Biochemist: This site on bacterial phosphoribosylglycinamide formyltransferase mixes greasy side chains and backbone needing hydrogen bonds with a rim of charges. A 65-residue minibinder has to accommodate them all.

The target: MEAILRQIAAGCLSARAVVVLSDNPDAPGLEKAREYGVPALALPPEEYPSRLDHEAAMAQVLRERGAELVCLAGYLRLLKGPLLEAFPGRILNVHPSLLPAFPGLRAQRQALAHGVKVAGATVHFVDAGMDSGPIVLQAPVPVLEDDDEERLAARILAEEHRLYPLAIQLYAEGRLRLEGRRGRNL

The starting binder: QRRNFGSDDGRPNIVILIQDFLYWAYVLHRWYRRGALTDEDDIRELRAYEEYFADDEAFQELLRR

Here is the predicted structure of the unmutated complex.
């Protein structure tokens, strides 16, 4: 999240952050967003009768704020419909692997357990599947022989911070297209 | 094809959604206990988080609320 806001503040990313929304009212990212002058809101899911009701409430808040592109940060949950229906082809996520390898939880641990020498980060559009939407950008990250999960995660995170603003910039320049399952950079 | 975004200066309005995985796991648990989590995929997600956080003291403290 901060990497995106920092690039906007520096004039390097041609986007307007209209809101930062969290499920957790105590999330540190909300205060960080306020430091960048961005409205920060929480919609605690436990205040809603269901997962679908919570997603619908999120979609409503985003529509009221005029959101056009949704950037997931730290997300690893399936979207159930209301948000996907509100923002078709307009939801991005970053995942700490070279998708389609190592989807889901603890991608860095999966990579280490498998013994790969190259890991990475992926920015992709979100569909109803887990980590399965069209890919926008990827960057390789070396796996070092003495890596543990934490060291590998930190190295991958540096590339996530670089890739995510680039993907948003491509969107802002009208350079992202979906052609079936392929995300095309123009 | 997105040449005219809705902001005053033509930049796209973006939003950032933040998730706290530990907090989300707790919420799924609460919905399950009250019968509001019935989708088989949602229950599978909850079970994966319960296994992932089984030894996490912060998660166990949240469950005790």
């Amino acid at each position: 999240m901060e990497a995106i806001l920092r690039q906007i503040a520096a004039g390097c990313l041609s986007a307007r952050a209209v809101v930062v929304l969290s499920d957790n009212p105590d999330a540190p990212g909300l205060e960080k967003a306020r430091e960048y002058g961005v409205p920060a809101l929480a919609l605690p899911p436990e205040e809603y009768p269901s997962r679908l009701d919570h997603e619908a409430a999120m979609a409503q808040v985003l529509r009221e704020r005029g959101a056009e592109l949704v950037c997931l940060a730290g997300y690893l949950r399936l979207l159930k419909g209301p948000l996907l229906e509100a923002f078709p082809g307009r939801i991005l996520n970053v995942h700490p692997s070279l998708l389609p390898a190592f989807p889901g939880l603890r991608a860095q641990r999966q990579a280490l357990a498998h013994g790969v020498k190259v890991a990475g980060a992926t920015v992709h559009f979100v569909d109803a599947g887990m980590d399965s939407g069209p890919i926008v950008l990827q960057a390789p990250v070396p796996v070092l022989e003495d890596d543990d999960e934490e060291r590998l995660a930190a190295r991958i995170l540096a590339e996530e911070h670089r890739l995510y603003p680039l993907a948003i910039q491509l969107y802002a320049e009208g350079r992202l297209r979906l052609e079936g399952r392929r995300g095309r950079n123009l | 094809q997105r040449r005219n975004f809705g902001s005053d200066d033509g930049r796209p309005n973006i939003v950032i959604l933040i998730q706290d995985f530990l907090y989300w796991a707790y919420v799924l648990h609460r919905w399950y206990r009250r019968g509001a989590l019935t989708d088989e995929d949602d229950i599978r997600e909850l079970r994966a988080y319960e296994e992932y956080f089984a030894d996490d003291e912060a998660f166990q403290e949240l469950l005790r609320r």

Structural biologist: Its strand runs between target strands, and its two helices meet the rim. Every structure and change in binding here is computed, with nothing measured at the bench. Substitutions are always in the binder, and the partners we name are the target's.

Biochemist: Round one is Q19N with F21P. Just past the strand, Q19 hydrogen-bonds to the backbone of target A73 and L76, while F21, in the first helix, lies against G74, Y75 and L76. Tell me what the pair does to affinity.

Structural biologist: Raises it, in the prediction, so this becomes the working design. N19 keeps the L76 bond, P21 touches only L76, and binder I18 gains target A73. Proline may steady the start of the helix, but neither substitution is isolated.

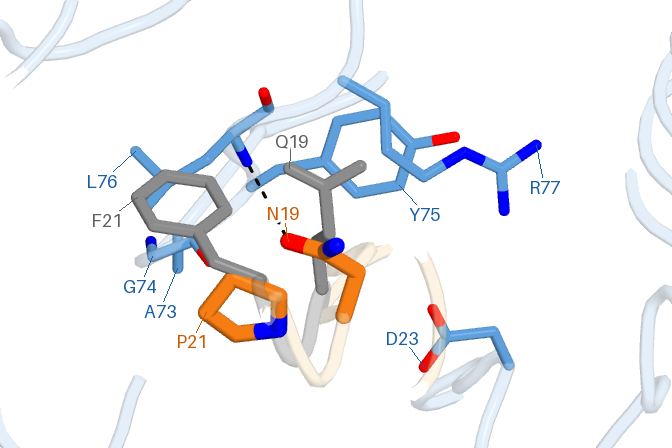
Q19N and F21P near target A73 through R77, with old side chains gray, new ones orange and target residues blue. Throughout, dashed lines are the polar contacts of just the one model drawn; the discussion ignores those that don't recur across predictions.

Biochemist: Loop residue N4 grazes target E68, and strand residue V15 nestles among V19, L62, A67 and V70. Do N4P and V15A make a better binder?

Structural biologist: No, it's predicted to be no different, so neither is kept. P4 remains peripheral. Alanine gives up the side-chain packing but retains backbone bonds to target L69 and C71, which may matter more.

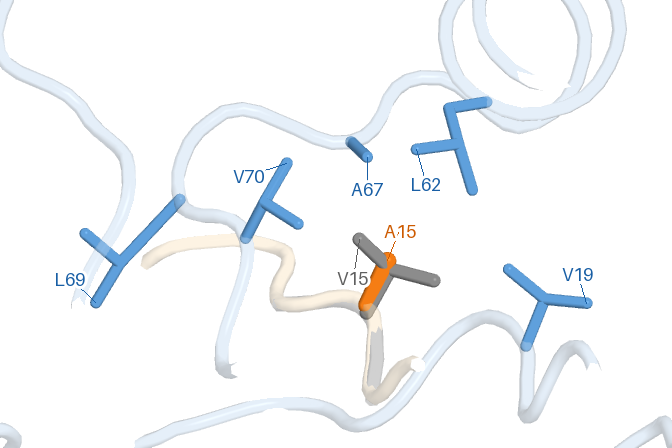
V15A beside target V19, L62, A67 and V70.

Biochemist: Now V15P, L17M and Y26L. Beyond V15's pocket, strand residue L17 touches target L21, L62, V70, L72 and Y75; helical Y26 skims E46. True or false: these weaken binding.

Structural biologist: False; modelled binding barely shifts, and we keep none. Proline has no amide hydrogen and loses the bond to target L69, while methionine reaches M58 and L83. L26 loses touch. Gains and losses may cancel.

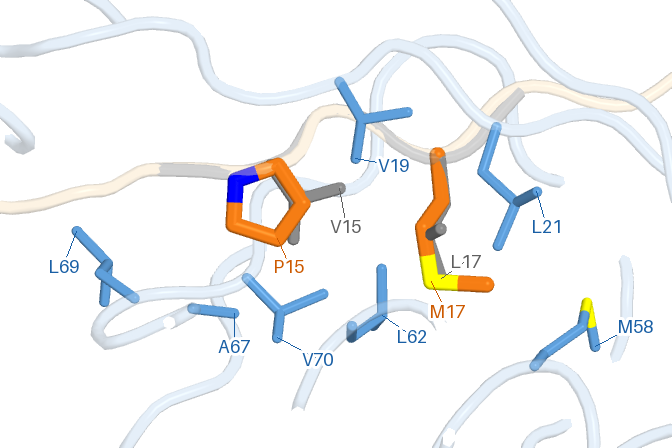
L17M and V15P near target L21, M58, L62 and V70.

Biochemist: Strand residue I14 sits among target A15, A17, L69, C71 and I168. Y49, in the second helix, touches L105 and bonds to L76's backbone. Can I order I14L with Y49L without worrying about losing binding?

Structural biologist: Yes, binding is expected to hold steady, though the working design stays. L14 trades target A17 and L69 for I4, plausibly a fair exchange for a similarly sized side chain. L49 loses the hydrogen bond at no evident cost.

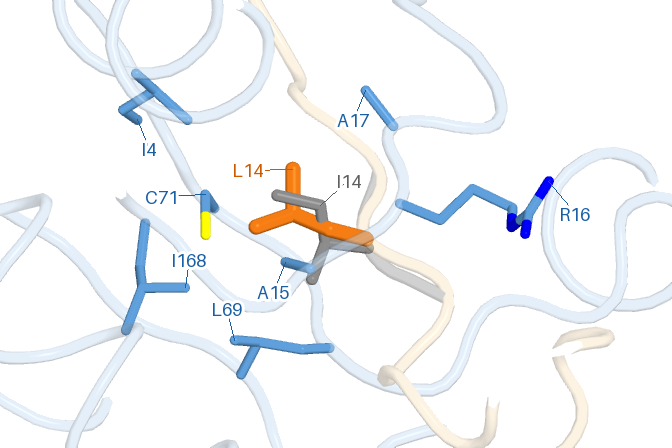
I14L among target I4, A17, L69, C71 and I168.

Biochemist: Try N13Y with V15A, again trimming that valine. N13 opens the strand, touching target V18 and bonding to G66, E68 and L69. Which binds more tightly, the variant or the working design?

Structural biologist: Neither; they look equivalent in the prediction, so nothing changes. Y13 loses the G66 bond but lies along target R16, V18 and G66. Both positions keep their backbone pairing, which probably explains the tolerance.

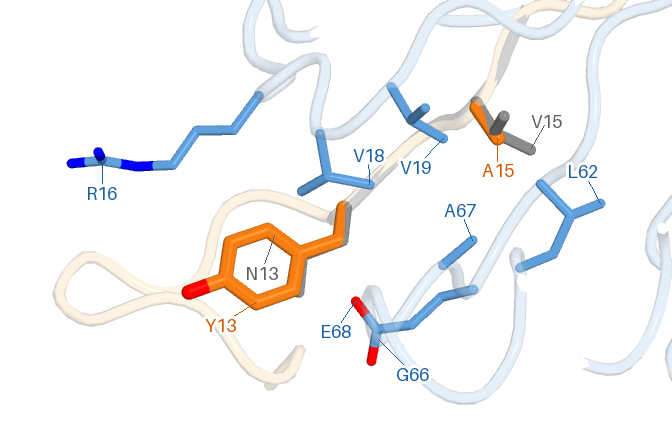
N13Y and V15A near target R16, V18, L62 and G66.

Biochemist: Terminal Q1 brushes target G174. On the strand, I16 contacts M1, I4, L5 and V20, and I18 contacts M1, V20, S22, G29 and A73. Does it bind better with Q1W, I16F and I18G?

Structural biologist: No, worse by the prediction, and they're dropped. W1 finds target L176 and R177, and F16 adds C71, but G18 keeps only its backbone bond. Glycine probably leaves a cavity and loosens the strand, although phenylalanine could also crowd it.

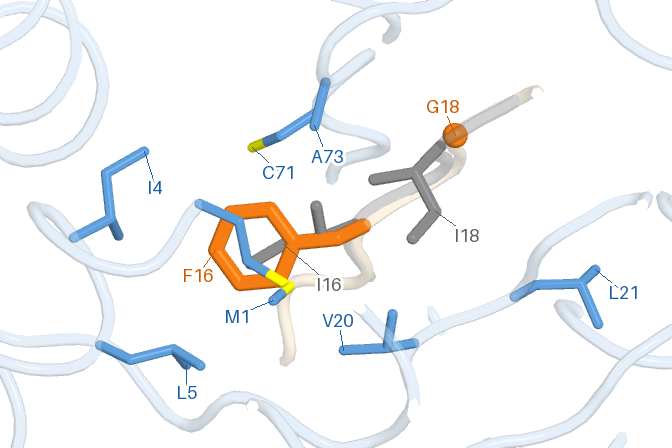
I16F and I18G near target M1, I4, L5 and V20.

Biochemist: Take V15A with W31M and Y52E. V15 fills its usual pocket. On the helices, W31 covers target P45, S50 and R51 and bonds to Y48's backbone, while Y52 rests against L105 and R106. What happens to affinity?

Structural biologist: Predicted affinity is essentially unchanged, so we move on without them. A15 keeps its backbone bonds, M31 merely grazes target E46, and E52 forms a salt bridge with R106. That charge pair might offset the lost packing.

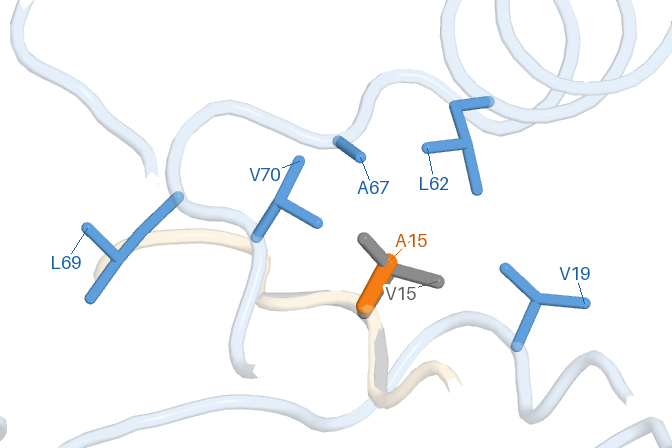
V15A with target V19, L62, A67, L69 and V70.

Biochemist: In the first helix, Y23 spans target D23, N24, P45 and E46, and W24 meets P45, R51 and R77. Q1 is still marginal. Do Q1L, Y23E and W24Q make a better binder?

Structural biologist: No, a worse one in the model, so they're discarded. L1 makes no lasting contact, E23 retains only target N24, and Q24 hydrogen-bonds to D23 and R77. Those bonds seemingly can't replace broad aromatic surfaces, and glutamate may be unwelcome near target D23 and E46.

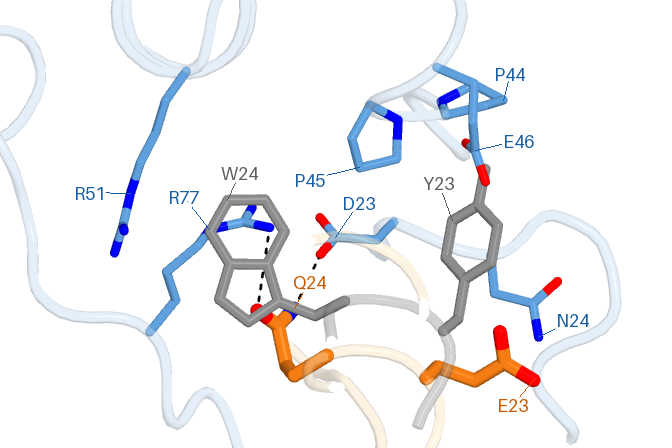
Y23E and W24Q near target D23, P45, R51 and R77.

Biochemist: Next, L17K, R30A and Y52E. L17 has its hydrophobic neighbors, helical R30 forms a salt bridge with target E46, and Y52 touches L105 and R106. True or false: these weaken binding.

Structural biologist: False, predicted binding strengthens, and this is the new working design. K17's hydrocarbon stem lies against target L21, M58 and L72 while its amine pairs with D23, despite R77 nearby. A30 gives up the E46 bridge, and E52 bridges to R106. Lysine plausibly suits a greasy pocket with an acid at its edge, but the credit can't be divided.

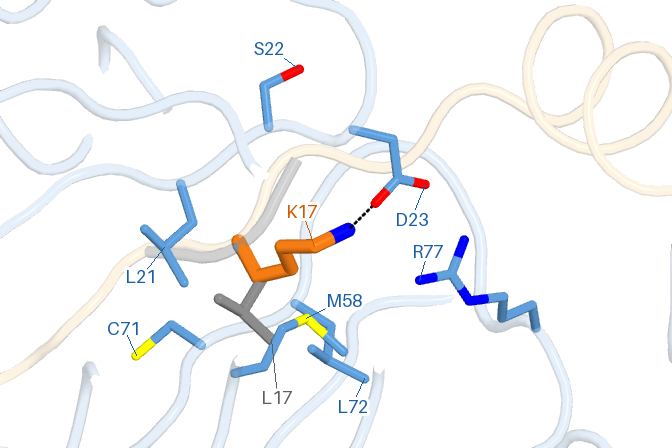
L17K near target L21, D23, M58, L72 and R77.

Biochemist: P12, just before the strand, touches target A15, Y171 and A172, and Y26 still skims E46. Can I order P12T with Y26L without risking binding?

Structural biologist: No, modelled binding drops, so we leave them out. T12 exchanges target A15 for E68 and adds a backbone bond to S14. L26 disengages, and binder Y23 and V27 lose packing with target E46. Y26L appeared earlier without a net loss, so threonine is suspect, but the contacts don't settle it.

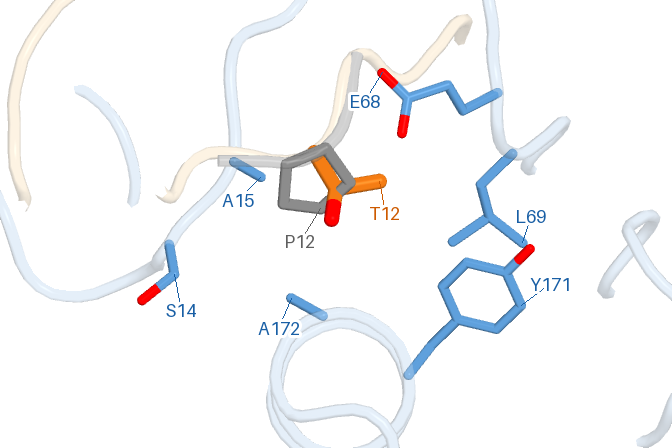
P12T near target S14, A15, E68, Y171 and A172.

Biochemist: N13 touches target V18 and G66 and pairs with the backbone of E68 and L69; helical V27 leans on P45 and E46. Compare the N13R, V27S variant with the working design: which binds more tightly?

Structural biologist: The variant, as computed, and it becomes the working design. R13 keeps the pairing and lies along target E68. S27 hydrogen-bonds to E46, and binder Y23 gains target P25, P44 and P45. A small hydroxyl may suit this acidic edge and let the helix settle, though arginine could contribute too.

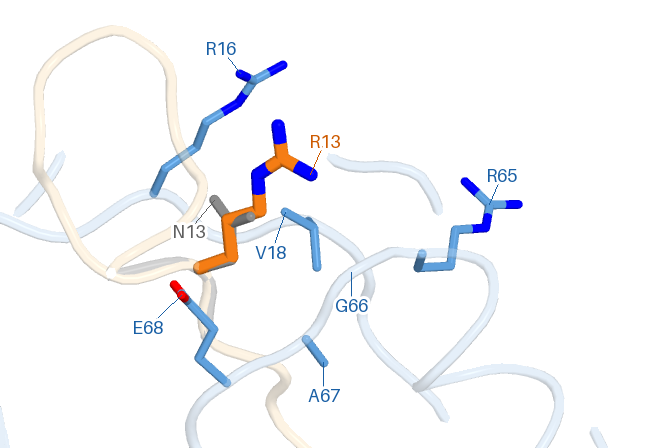
N13R near target R16, V18, G66 and E68.

Biochemist: N4 still grazes target E68, while K17 contacts L21, M58 and L72 and pairs with D23. Does it bind better with N4P and K17A?

Structural biologist: No, it's predicted to bind worse; we keep the lysine and asparagine. P4 drifts clear. A17 retains its backbone bonds and touches target Y75, but loses lysine's packing and salt bridge. N4P was tolerated before, so shortening position 17 is the likelier cause.

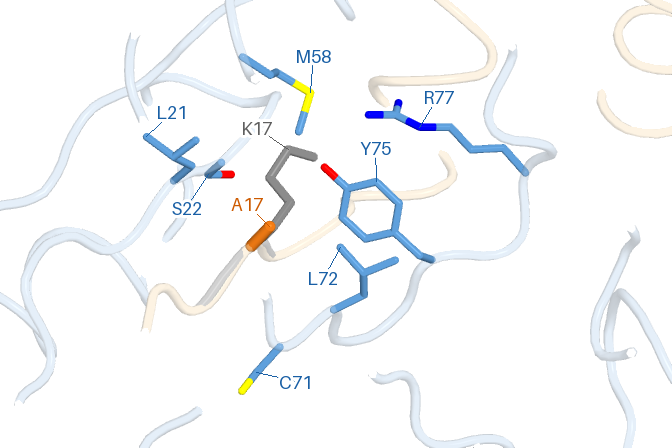
K17A near target L21, M58, L72 and Y75.

Biochemist: Tell me what P12A with V15A does to affinity. P12 meets target A15, Y171 and A172, and V15 meets V19, L62, A67 and V70.

Structural biologist: Leaves it about level in the prediction, so neither is adopted. Binder A12 keeps target A172 and adds a backbone bond to S14, while position 15 again holds through its backbone. Proline evidently isn't essential, so lost rigidity alone wouldn't explain the threonine result.

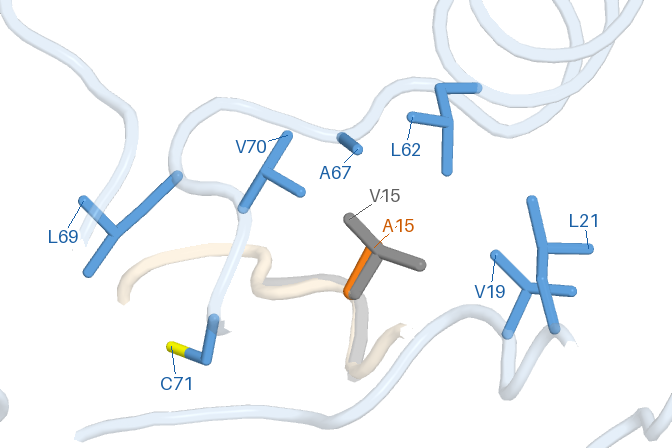
V15A near target V19, L21, L62 and V70.

Biochemist: I14 occupies its pocket by target L69, C71 and I168, and the binder's terminal R65 pairs with target D26. Do I14W and R65Y make a better binder?

Structural biologist: No, a far worse one by prediction, and both are rejected. Y65 loses the salt bridge. W14 touches more, including target I4 and I8, but binder F5 and G6 lose their hold on target E68. The bulky ring may displace that loop.

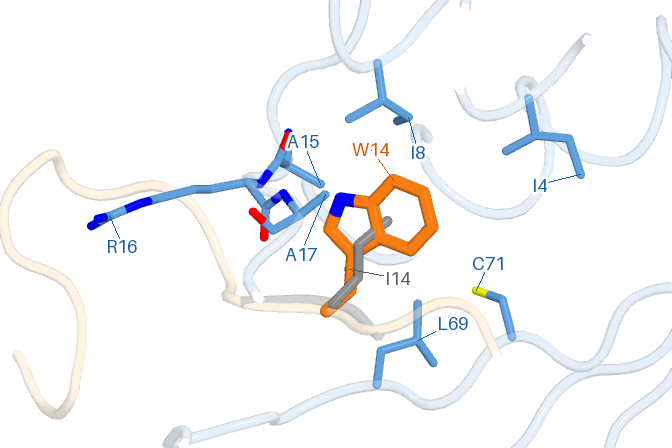
I14W among target I4, I8, A17, L69 and C71.

Biochemist: W24 lies against target P45, R51, Y75 and R77, and W31 against P45, E46, S50 and R51, with a bond to Y48. True or false: W24A with W31M weakens binding.

Structural biologist: True, it's weaker in the model, so both tryptophans stay. A24 no longer reaches the target, whereas M31 keeps the packing and loses the Y48 bond. W31M was tolerated in another combination, and both variants lacking W24 fell, suggesting that ring matters more.

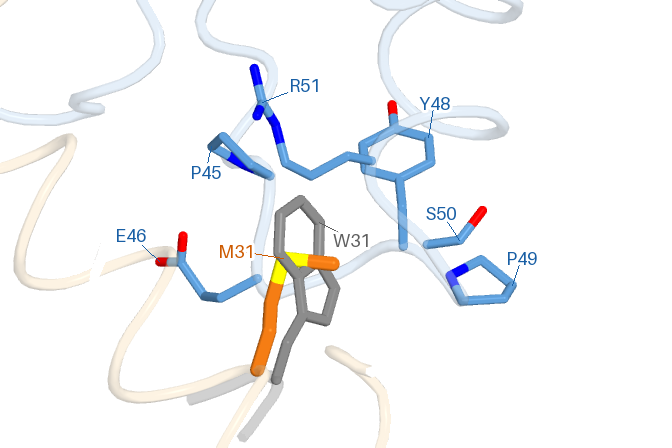
W31M near target P45, E46, Y48, S50 and R51.

Biochemist: Q1 brushes target E173 and G174, I14 fills its pocket, and N19 bonds to the backbone of A73 and Y75. Can I order Q1W, I14W and N19F without losing binding?

Structural biologist: No, expected binding drops sharply, and the working design stands. W1 finds no stable partner. F19 spreads over target G74 through R77 but loses the Y75 bond. W14 again reaches I4 and I8 while binder F5 loses contacts. Both large losses share I14W, pointing to crowding there, though it never appears alone.

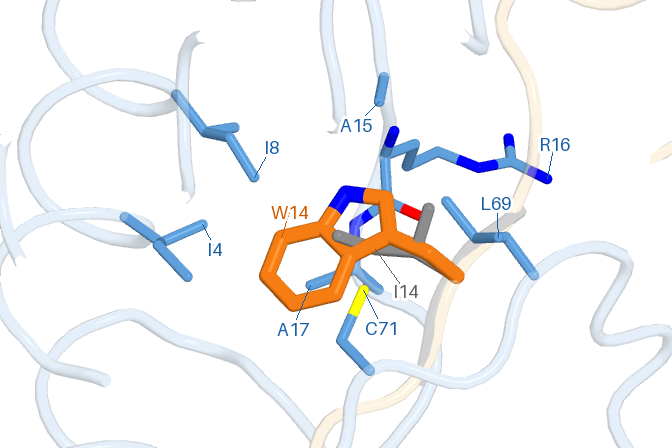
I14W beside target I4, I8, A15, L69 and C71.

Biochemist: Which design comes out best?

Structural biologist: The one from round eleven, carrying N13R, L17K, Q19N, F21P, V27S, R30A and Y52E. Its interface is confidently modelled, and its predicted binding is far better than the start's.

Its sequence: QRRNFGSDDGRPRIVIKINDPLYWAYSLHAWYRRGALTDEDDIRELRAYEEEFADDEAFQELLRR

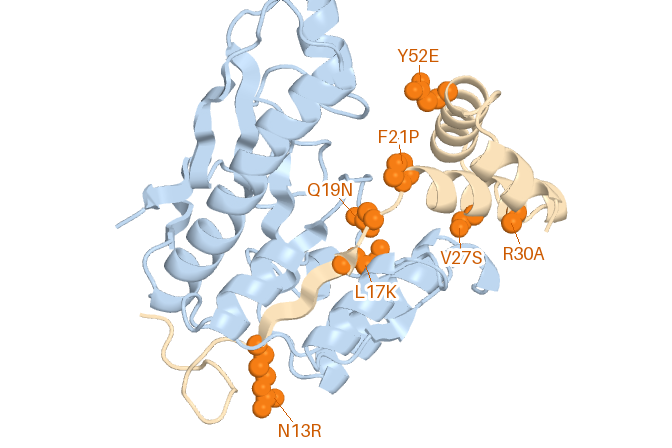
The final complex, target pale blue and binder pale orange, with side chains that differ from the start as orange spheres.

Biochemist: So what does this target want from a binder?

Structural biologist: The predictions favor a strand at binder positions 13 to 18, paired with target backbone on both sides. They favor a medium aliphatic side chain at 14, isoleucines at 16 and 18, and a long side chain at 17, with lysine able to reach target D23. Position 15 tolerates alanine.

Beyond the strand, they favor asparagine at 19, proline at 21, and aromatics at 23 and especially 24 around target P45. The best design also offers serine at 27 to target E46, arginine at 13 to E68 and glutamate at 52 to R106, though these arrived in combinations. Avoid tryptophan at 14, glycine at 18, alanine at 17 and shrinking the ring at 24, and be wary of threonine at 12.